Client: What surface of the target does this nanobody cover?

Consultant: A patchwork of helices, strands and loops, with acidic, basic and hydrophobic side chains, on a TnsA-like heteromeric transposase endonuclease subunit from Actinomycetes. Every structure and outcome here is a prediction, with no measurement behind it.

Client: These are the sequences, numbered sequentially rather than by an antibody scheme.

Target: MAVRGLLETEARFVSAEGEVVSTQVRHVDGDRAVHGLPVRRIRSFAGQRNYSGLFWSVTTGGHVWYESLLELDRLWLADFDPEVVWIASQPVYLTGMDVAVRRRHTPDLLLKRRDGGFLVVDVKPEKFARLREVAEVFDWTGRVCSARGWRYEVWCGASATLLANVRWISSARRTELIDRAALDAVTSVGEAGMTIAEIWRAASSVVAEPLVKPAVMHLLWTHSWETELSVPLSGQSRITSVTGAP

Starting nanobody: QVQLVESGGGSVQAGGSLRLSCAASGYTSLRYIFGWFRQAPGKEREGVAALRLLTGTTYYADSVKGRFTVSLDNAKNTVYLQMNSLKPEDTALYYCAAVKRDPWDYLDPGEYDYWGQGTQVTVSA

Computed backbone of the complex, before any changes:
């Protein structure tokens, strides 16, 4: 299908003020859409489904709706990702022609990136993403996004270890809850190559012991410090990178 | 400092399968992106597949979508390219590459900083 036809795809979103906006994809203001309300939420503010819920995001300073545990996993990674500056769920209802077939789709997420661009994410377990009808809708959605100049991703999960580690360090994601003296102490003693246990012991001689671990976790959350997250995080984990190090 | 060593190349008949390996060392961050690229004689190097470590997201060139799969074995620090339903057009020198930043185009070889030496794949009719 030609790019012009894809750009004529109808896009309907709900603004932050609750206004329903319907326009062609070529005319969608990404900033209005990403700060908008979920398009499917119109019918259901009163209840929760078994797998539905609200995710509190440090990135947005507010809650983001999700409808599956896999979507929740993707939200944790989006909140951790330093290149993501805003997160919206169910951002837009797309309707249009894929050659001779009429298609409709609501992507799961819209992410605004630090570079000013947008990433549309569909979340689906791999076996369901491979079903022909699903794959055809995702392929169409990707072509619509590409025509608009937006990135598109079908996300099927990440390792259980990575997700567990991200959730663990997320306890320290709120800067206002981190003791400043502890943060200064761990920053002062910590160097690439040291284990978390070594840093903990060194910093505990300067600040109260229970304040140290949240400060370390905060530095990992902000990517000021990095460590291997493909194995379970522990006191034996080594800091592999410090901000400003080569 | 990042070092990449490919292996697993060889000759196979059309319709066959191969799995390429890229042993990666010296990377220190989940912010790395790994890519597979290929170059046929007389052609420009082109992107085949990429893997974003931070999210586990994969990207594929249209010419290989559905036939090739990129994956990571965290325990072995090895990135794989599973190539199924191979065609003579897939004959090329295959390279593993890496970069520590978020490229605009994950399949653009100009976005990548670290490269392996390559492994030859030959697909006969």

Each variant is made from the best design so far, the incumbent, and compared with it. What does Lys100Phe do in CDR3?

Consultant: Predicted affinity is about the same, so the starting design stays. The lysine forms a salt bridge with target Glu226, whereas phenylalanine rests against target Pro246. One contact may offset the other.

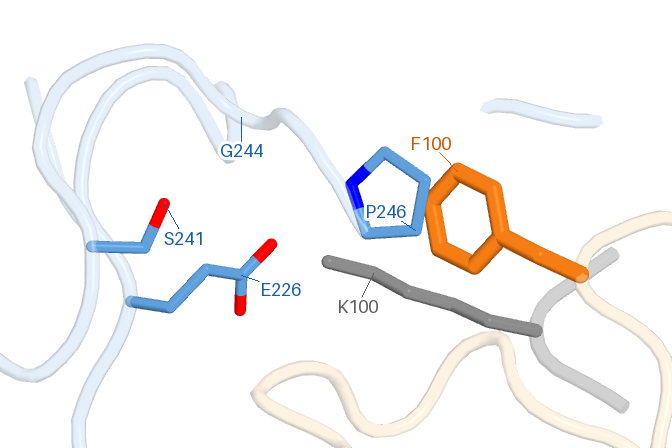
Lys100Phe near target Glu226 and Pro246, with the old side chain gray, the new one orange and target residues blue. Each close-up shows one of several predicted models, with close polar atoms joined by dashes; the text counts only contacts that most of the models share.

Client: And Thr57Arg, in CDR2?

Consultant: It is predicted to bind far worse and is dropped. Threonine lies against target Glu153 and hydrogen-bonds to it. Arginine might seem a natural partner for glutamate, but the variant has no reliable binding pose. Excess bulk is one possible cause.

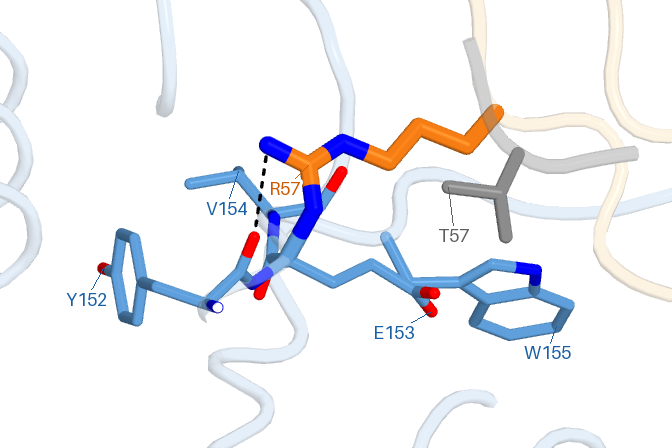
Thr57Arg beside target Glu153 and Trp155.

Client: What about Thr28Gly/Ser29Asp in CDR1?

Consultant: The pair is expected to reduce affinity and is discarded. Binder Thr28 touches target Thr240 and makes a backbone hydrogen bond to it, while Ser29 hydrogen-bonds to target Glu226. The variant's placement is uncertain. Glycine may loosen the loop, or aspartate repel Glu226, but the effects cannot be separated.

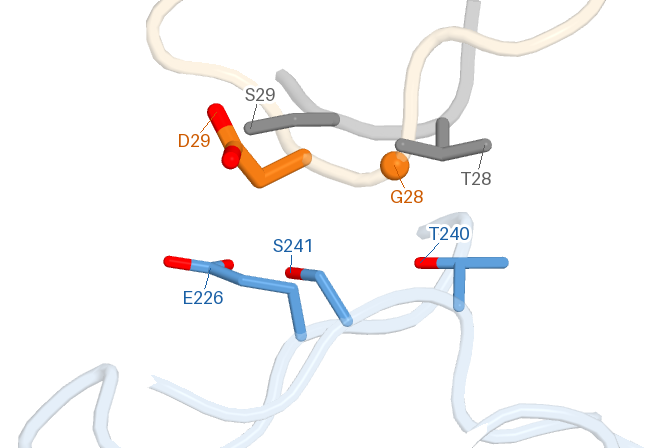
Thr28Gly/Ser29Asp with target Glu226 and Thr240.

Client: How does Gly56Glu fare in CDR2?

Consultant: It is predicted to stabilize the complex greatly and becomes the incumbent. Glycine has no lasting target contact. Glutamate reaches target Ala158 and Leu162 and hydrogen-bonds to Ser159, including its backbone. A carboxylate suits a loop offering hydrogen-bond donors, which probably explains the gain.

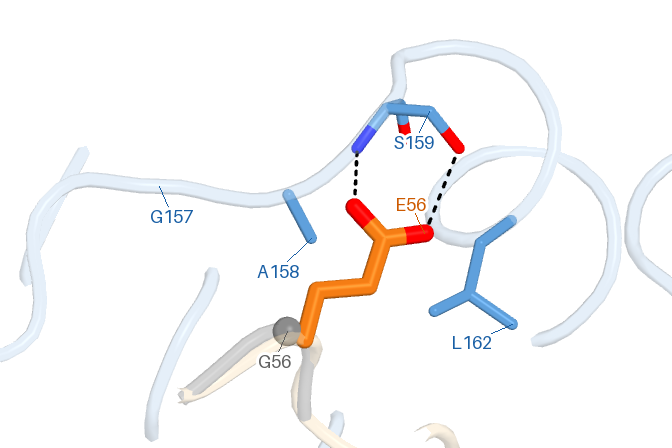
Gly56Glu with target Ala158, Ser159 and Leu162.

Client: What happens with Ser29Leu in CDR1?

Consultant: Predicted affinity hardly moves, and serine stays. Leucine gives up the hydrogen bond to target Glu226 and finds no stable partner, though neighboring binder Thr28 now leans on that glutamate. The serine's bond appears dispensable.

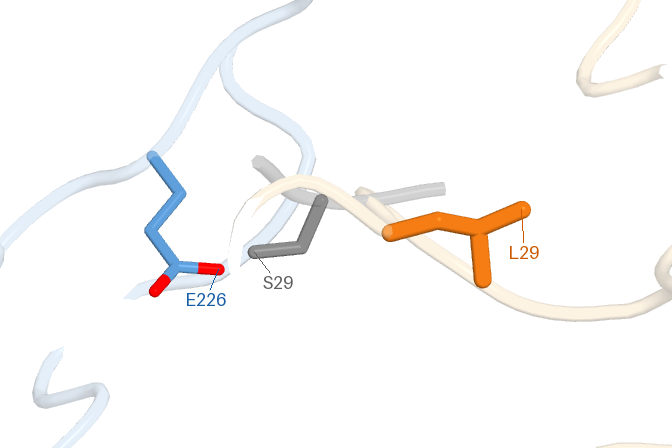
Ser29Leu near target Glu226.

Client: And Glu56His?

Consultant: This variant is predicted to bind worse, so glutamate remains. Histidine still contacts target Ala158 and Leu162 and bonds to the backbone of Ser159, but the further hydrogen bond to that serine disappears. Filling the space seems less useful than matching its polar groups.

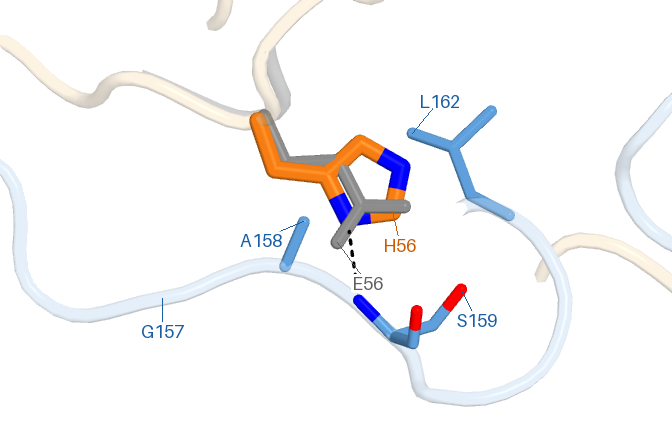
Glu56His with target Ala158, Ser159 and Leu162.

Client: What does Thr55Lys do next door?

Consultant: Predicted affinity is much lower, and the swap is rejected. The binder's threonine nestles against target Leu77, with a backbone hydrogen bond to Trp155. Lysine leaves no trustworthy pose to inspect, but a long, charged side chain plausibly fits this partly hydrophobic spot poorly.

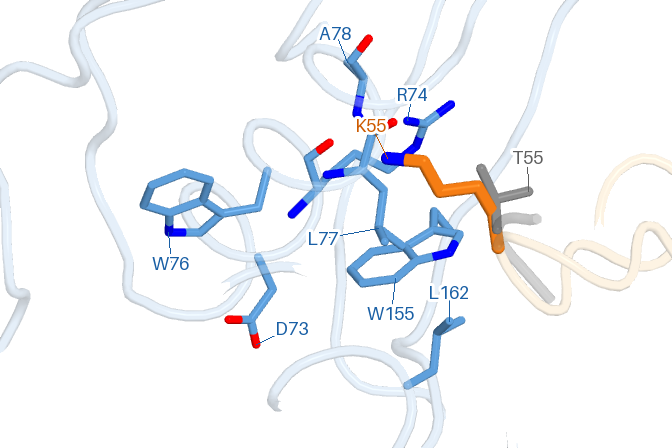
Thr55Lys, overlaid on the earlier design's pose, near target Leu77 and Trp155.

Client: How about Tyr27Asp/Lys100Tyr, spanning CDR1 and CDR3?

Consultant: Together they are predicted to destabilize the complex, and neither is kept. Binder Tyr27 grazes target Thr240, while aspartate has no persistent contact. Tyr100 merely brushes target Glu226, replacing a salt bridge. Since phenylalanine loses that bridge harmlessly, its loss alone is an unconvincing explanation, and either swap could be responsible.

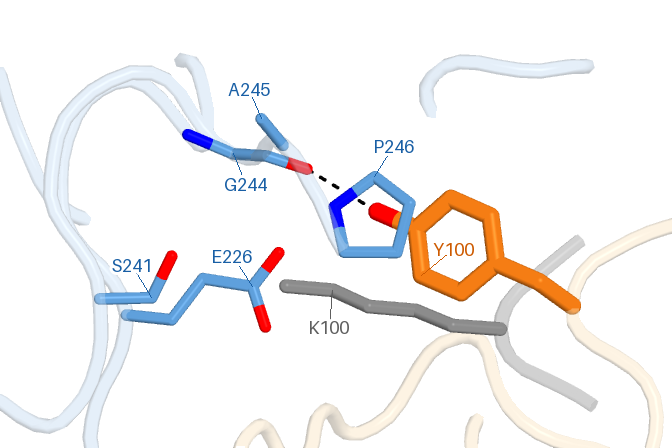
Lys100Tyr with target Glu226 and Pro246.

Client: What of Leu54Thr in CDR2?

Consultant: It is expected to reduce affinity sharply, so leucine stays. Leucine sits against target Phe80 and Asp81. The shorter, more polar threonine loses Phe80 and only skims Leu77, Asp81 and Leu162. Binder Arg52 also ends up near the like-charged target Arg74. Lost hydrophobic packing is the likely main cost.

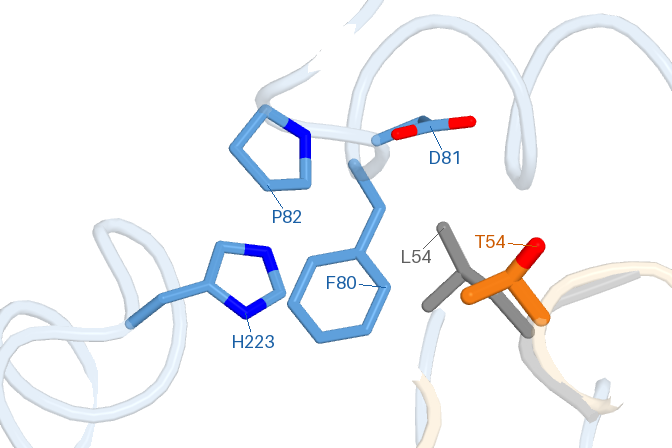
Leu54Thr with target Phe80 and Asp81.

Client: And Leu30Ile in CDR1?

Consultant: Predicted affinity is higher, making this the new incumbent. Isoleucine retains the contact with target Leu229 and adds Leu162, so its branching may fit these hydrophobic neighbors better. Nearby changes could contribute too: binder Tyr27 hydrogen-bonds to target Glu226, and binder Arg31 contacts target His223 and forms a salt bridge with Glu83.

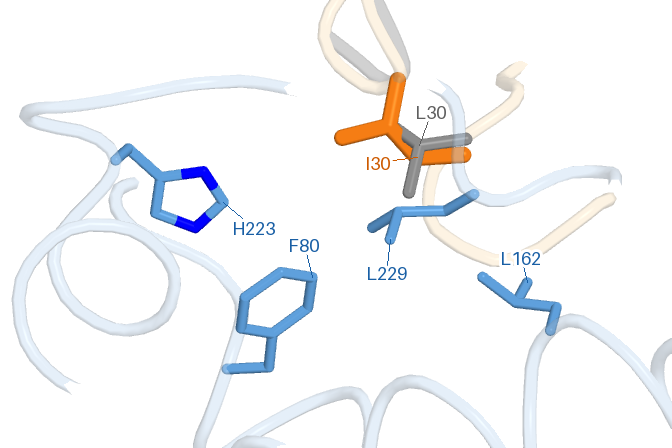
Leu30Ile with target Leu162 and Leu229.

Client: What does Arg31Leu do in the same loop?

Consultant: It is predicted to destabilize the complex and is set aside. Leucine preserves the packing against target Pro82 and His223 but cannot form the salt bridge with Glu83. Binder Tyr27 also loses its bond to target Glu226. Arginine's charge seems to matter beyond its bulk.

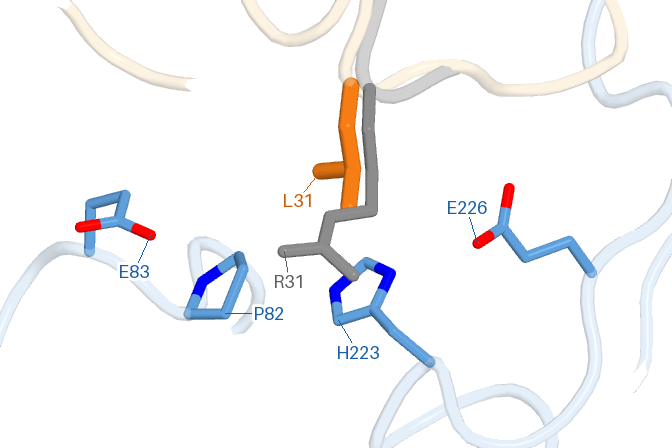
Arg31Leu with target Pro82, Glu83 and His223.

Client: How does Asp102Tyr compare in CDR3?

Consultant: It is predicted to bind about equally well, and aspartate is retained. Tyrosine forfeits salt bridges with target Arg113 and Arg151, but keeps the Glu83 contact and the backbone hydrogen bond to Arg113. Its ring also lies against Arg113, which may compensate.

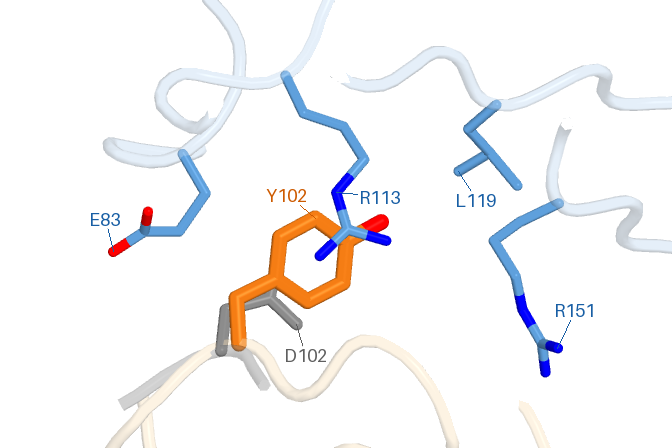
Asp102Tyr with target Glu83, Arg113 and Arg151.

Client: And Leu54Met/Pro103Lys, in CDR2 and CDR3?

Consultant: Predicted affinity is essentially unchanged, so the incumbent stands. Methionine keeps target Phe80 and Asp81 and extends to Pro82 and His223. Lysine preserves proline's backbone hydrogen bond to target Arg151. The extra packing brings no net benefit, though the swaps could mask each other.

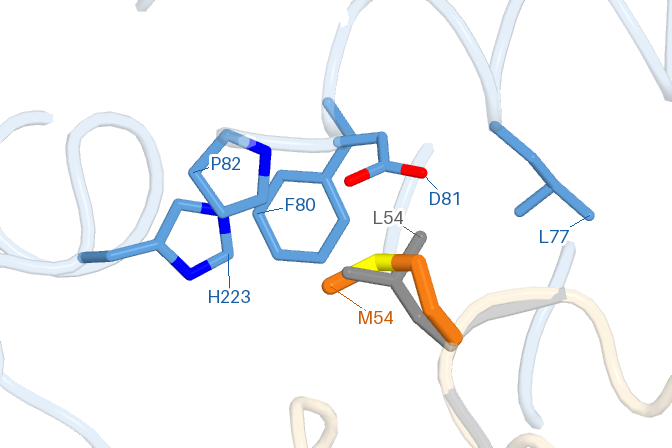
Leu54Met with target Phe80, Asp81, Pro82 and His223.

Client: What about Arg52Val in CDR2?

Consultant: The variant is predicted to bind worse and goes no further. Arginine forms a salt bridge with target Asp81, while the short, uncharged valine holds no contact. Binder Asp102 also sits near the like-charged target Asp115. Losing Asp81's positive partner probably hurts.

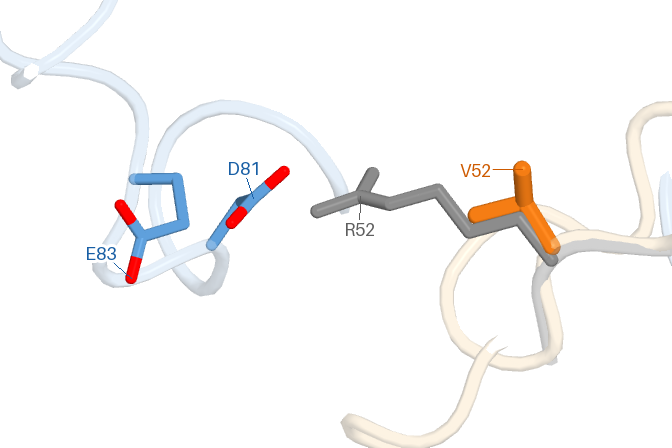
Arg52Val near target Asp81 and Glu83.

Client: How does Thr28His/Lys100Arg do?

Consultant: It is expected to leave affinity much as it is, and is not adopted. Arginine maintains the salt bridge with target Glu226. Histidine contacts target Thr240 and makes a backbone hydrogen bond to it, where the incumbent's threonine is only in glancing contact. But binder Tyr27 loses its hold on target Glu226, Thr240 and Ser241, perhaps canceling any gain.

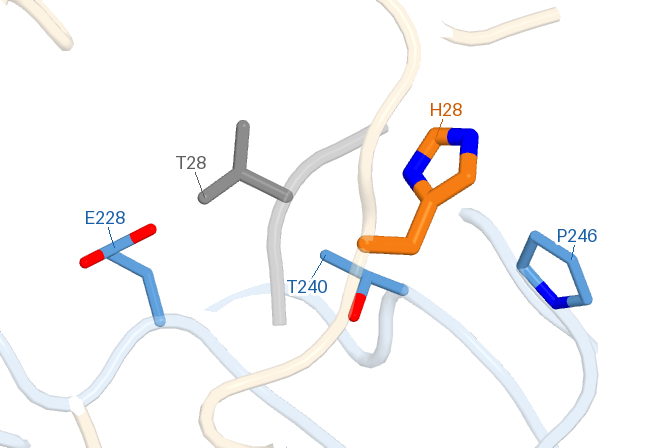
Thr28His with target Glu228 and Thr240.

Client: And Thr57Ser/Tyr106Leu, in CDR2 and CDR3?

Consultant: This pair is expected to enhance affinity and takes over as the incumbent. Thr57 by now only rests against target Glu153. Serine adds a hydrogen bond to it, as does binder Tyr59. Leu106 keeps tyrosine's packing against target Arg151 without its hydrogen bond. Better bonding around Glu153 may explain the gain, but neither swap can be credited alone.

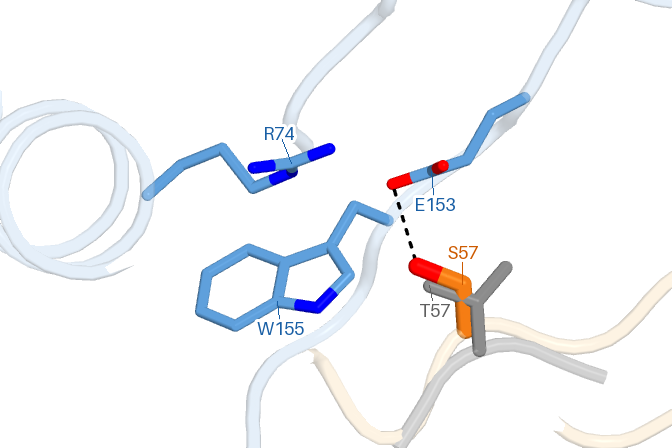
Thr57Ser with target Arg74, Glu153 and Trp155.

Client: Which design is best overall?

Consultant: The one carrying Leu30Ile/Gly56Glu/Thr57Ser/Tyr106Leu. It is predicted to bind far better than the start, with a confidently modelled interface.

Final nanobody: QVQLVESGGGSVQAGGSLRLSCAASGYTSIRYIFGWFRQAPGKEREGVAALRLLTESTYYADSVKGRFTVSLDNAKNTVYLQMNSLKPEDTALYYCAAVKRDPWDLLDPGEYDYWGQGTQVTVSA

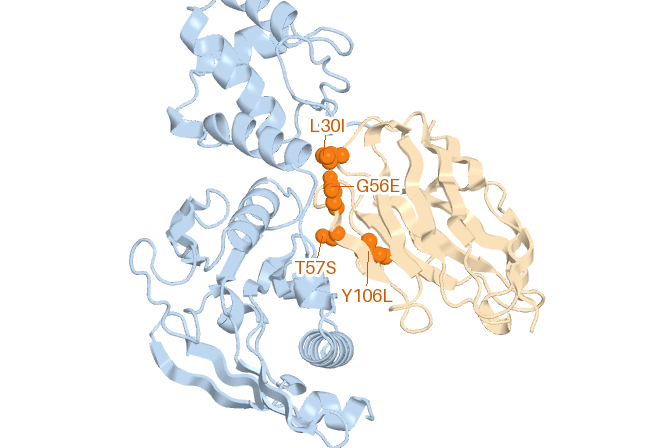
The final complex, with the target pale blue, the binder pale orange and side chains that differ from the start as orange spheres.

Client: So what does this target want from a binder?

Consultant: The predictions lean most heavily on CDR2. They favor glutamate at binder position 56 for target Ser159, a sizable hydrophobic side chain at 54 against Phe80, and small polar ones at 55 by Leu77 and at 57 by Glu153. They also favor arginines at binder positions 31 and 52, paired with target Glu83 and Asp81, and isoleucine at 30 against Leu229.

In CDR3, binder Asp102, Pro103 and Leu106 engage target Arg151, while binder Trp104, never varied, covers target Gly117 and Gly149. There is latitude to use leucine at binder position 29, phenylalanine at 100 or tyrosine at 102, without predicted gain. The predictions argue against long, positive side chains at 55 or 57, a short polar one at 54, histidine at 56, and trading the arginine at 31 or 52 for a hydrophobic residue.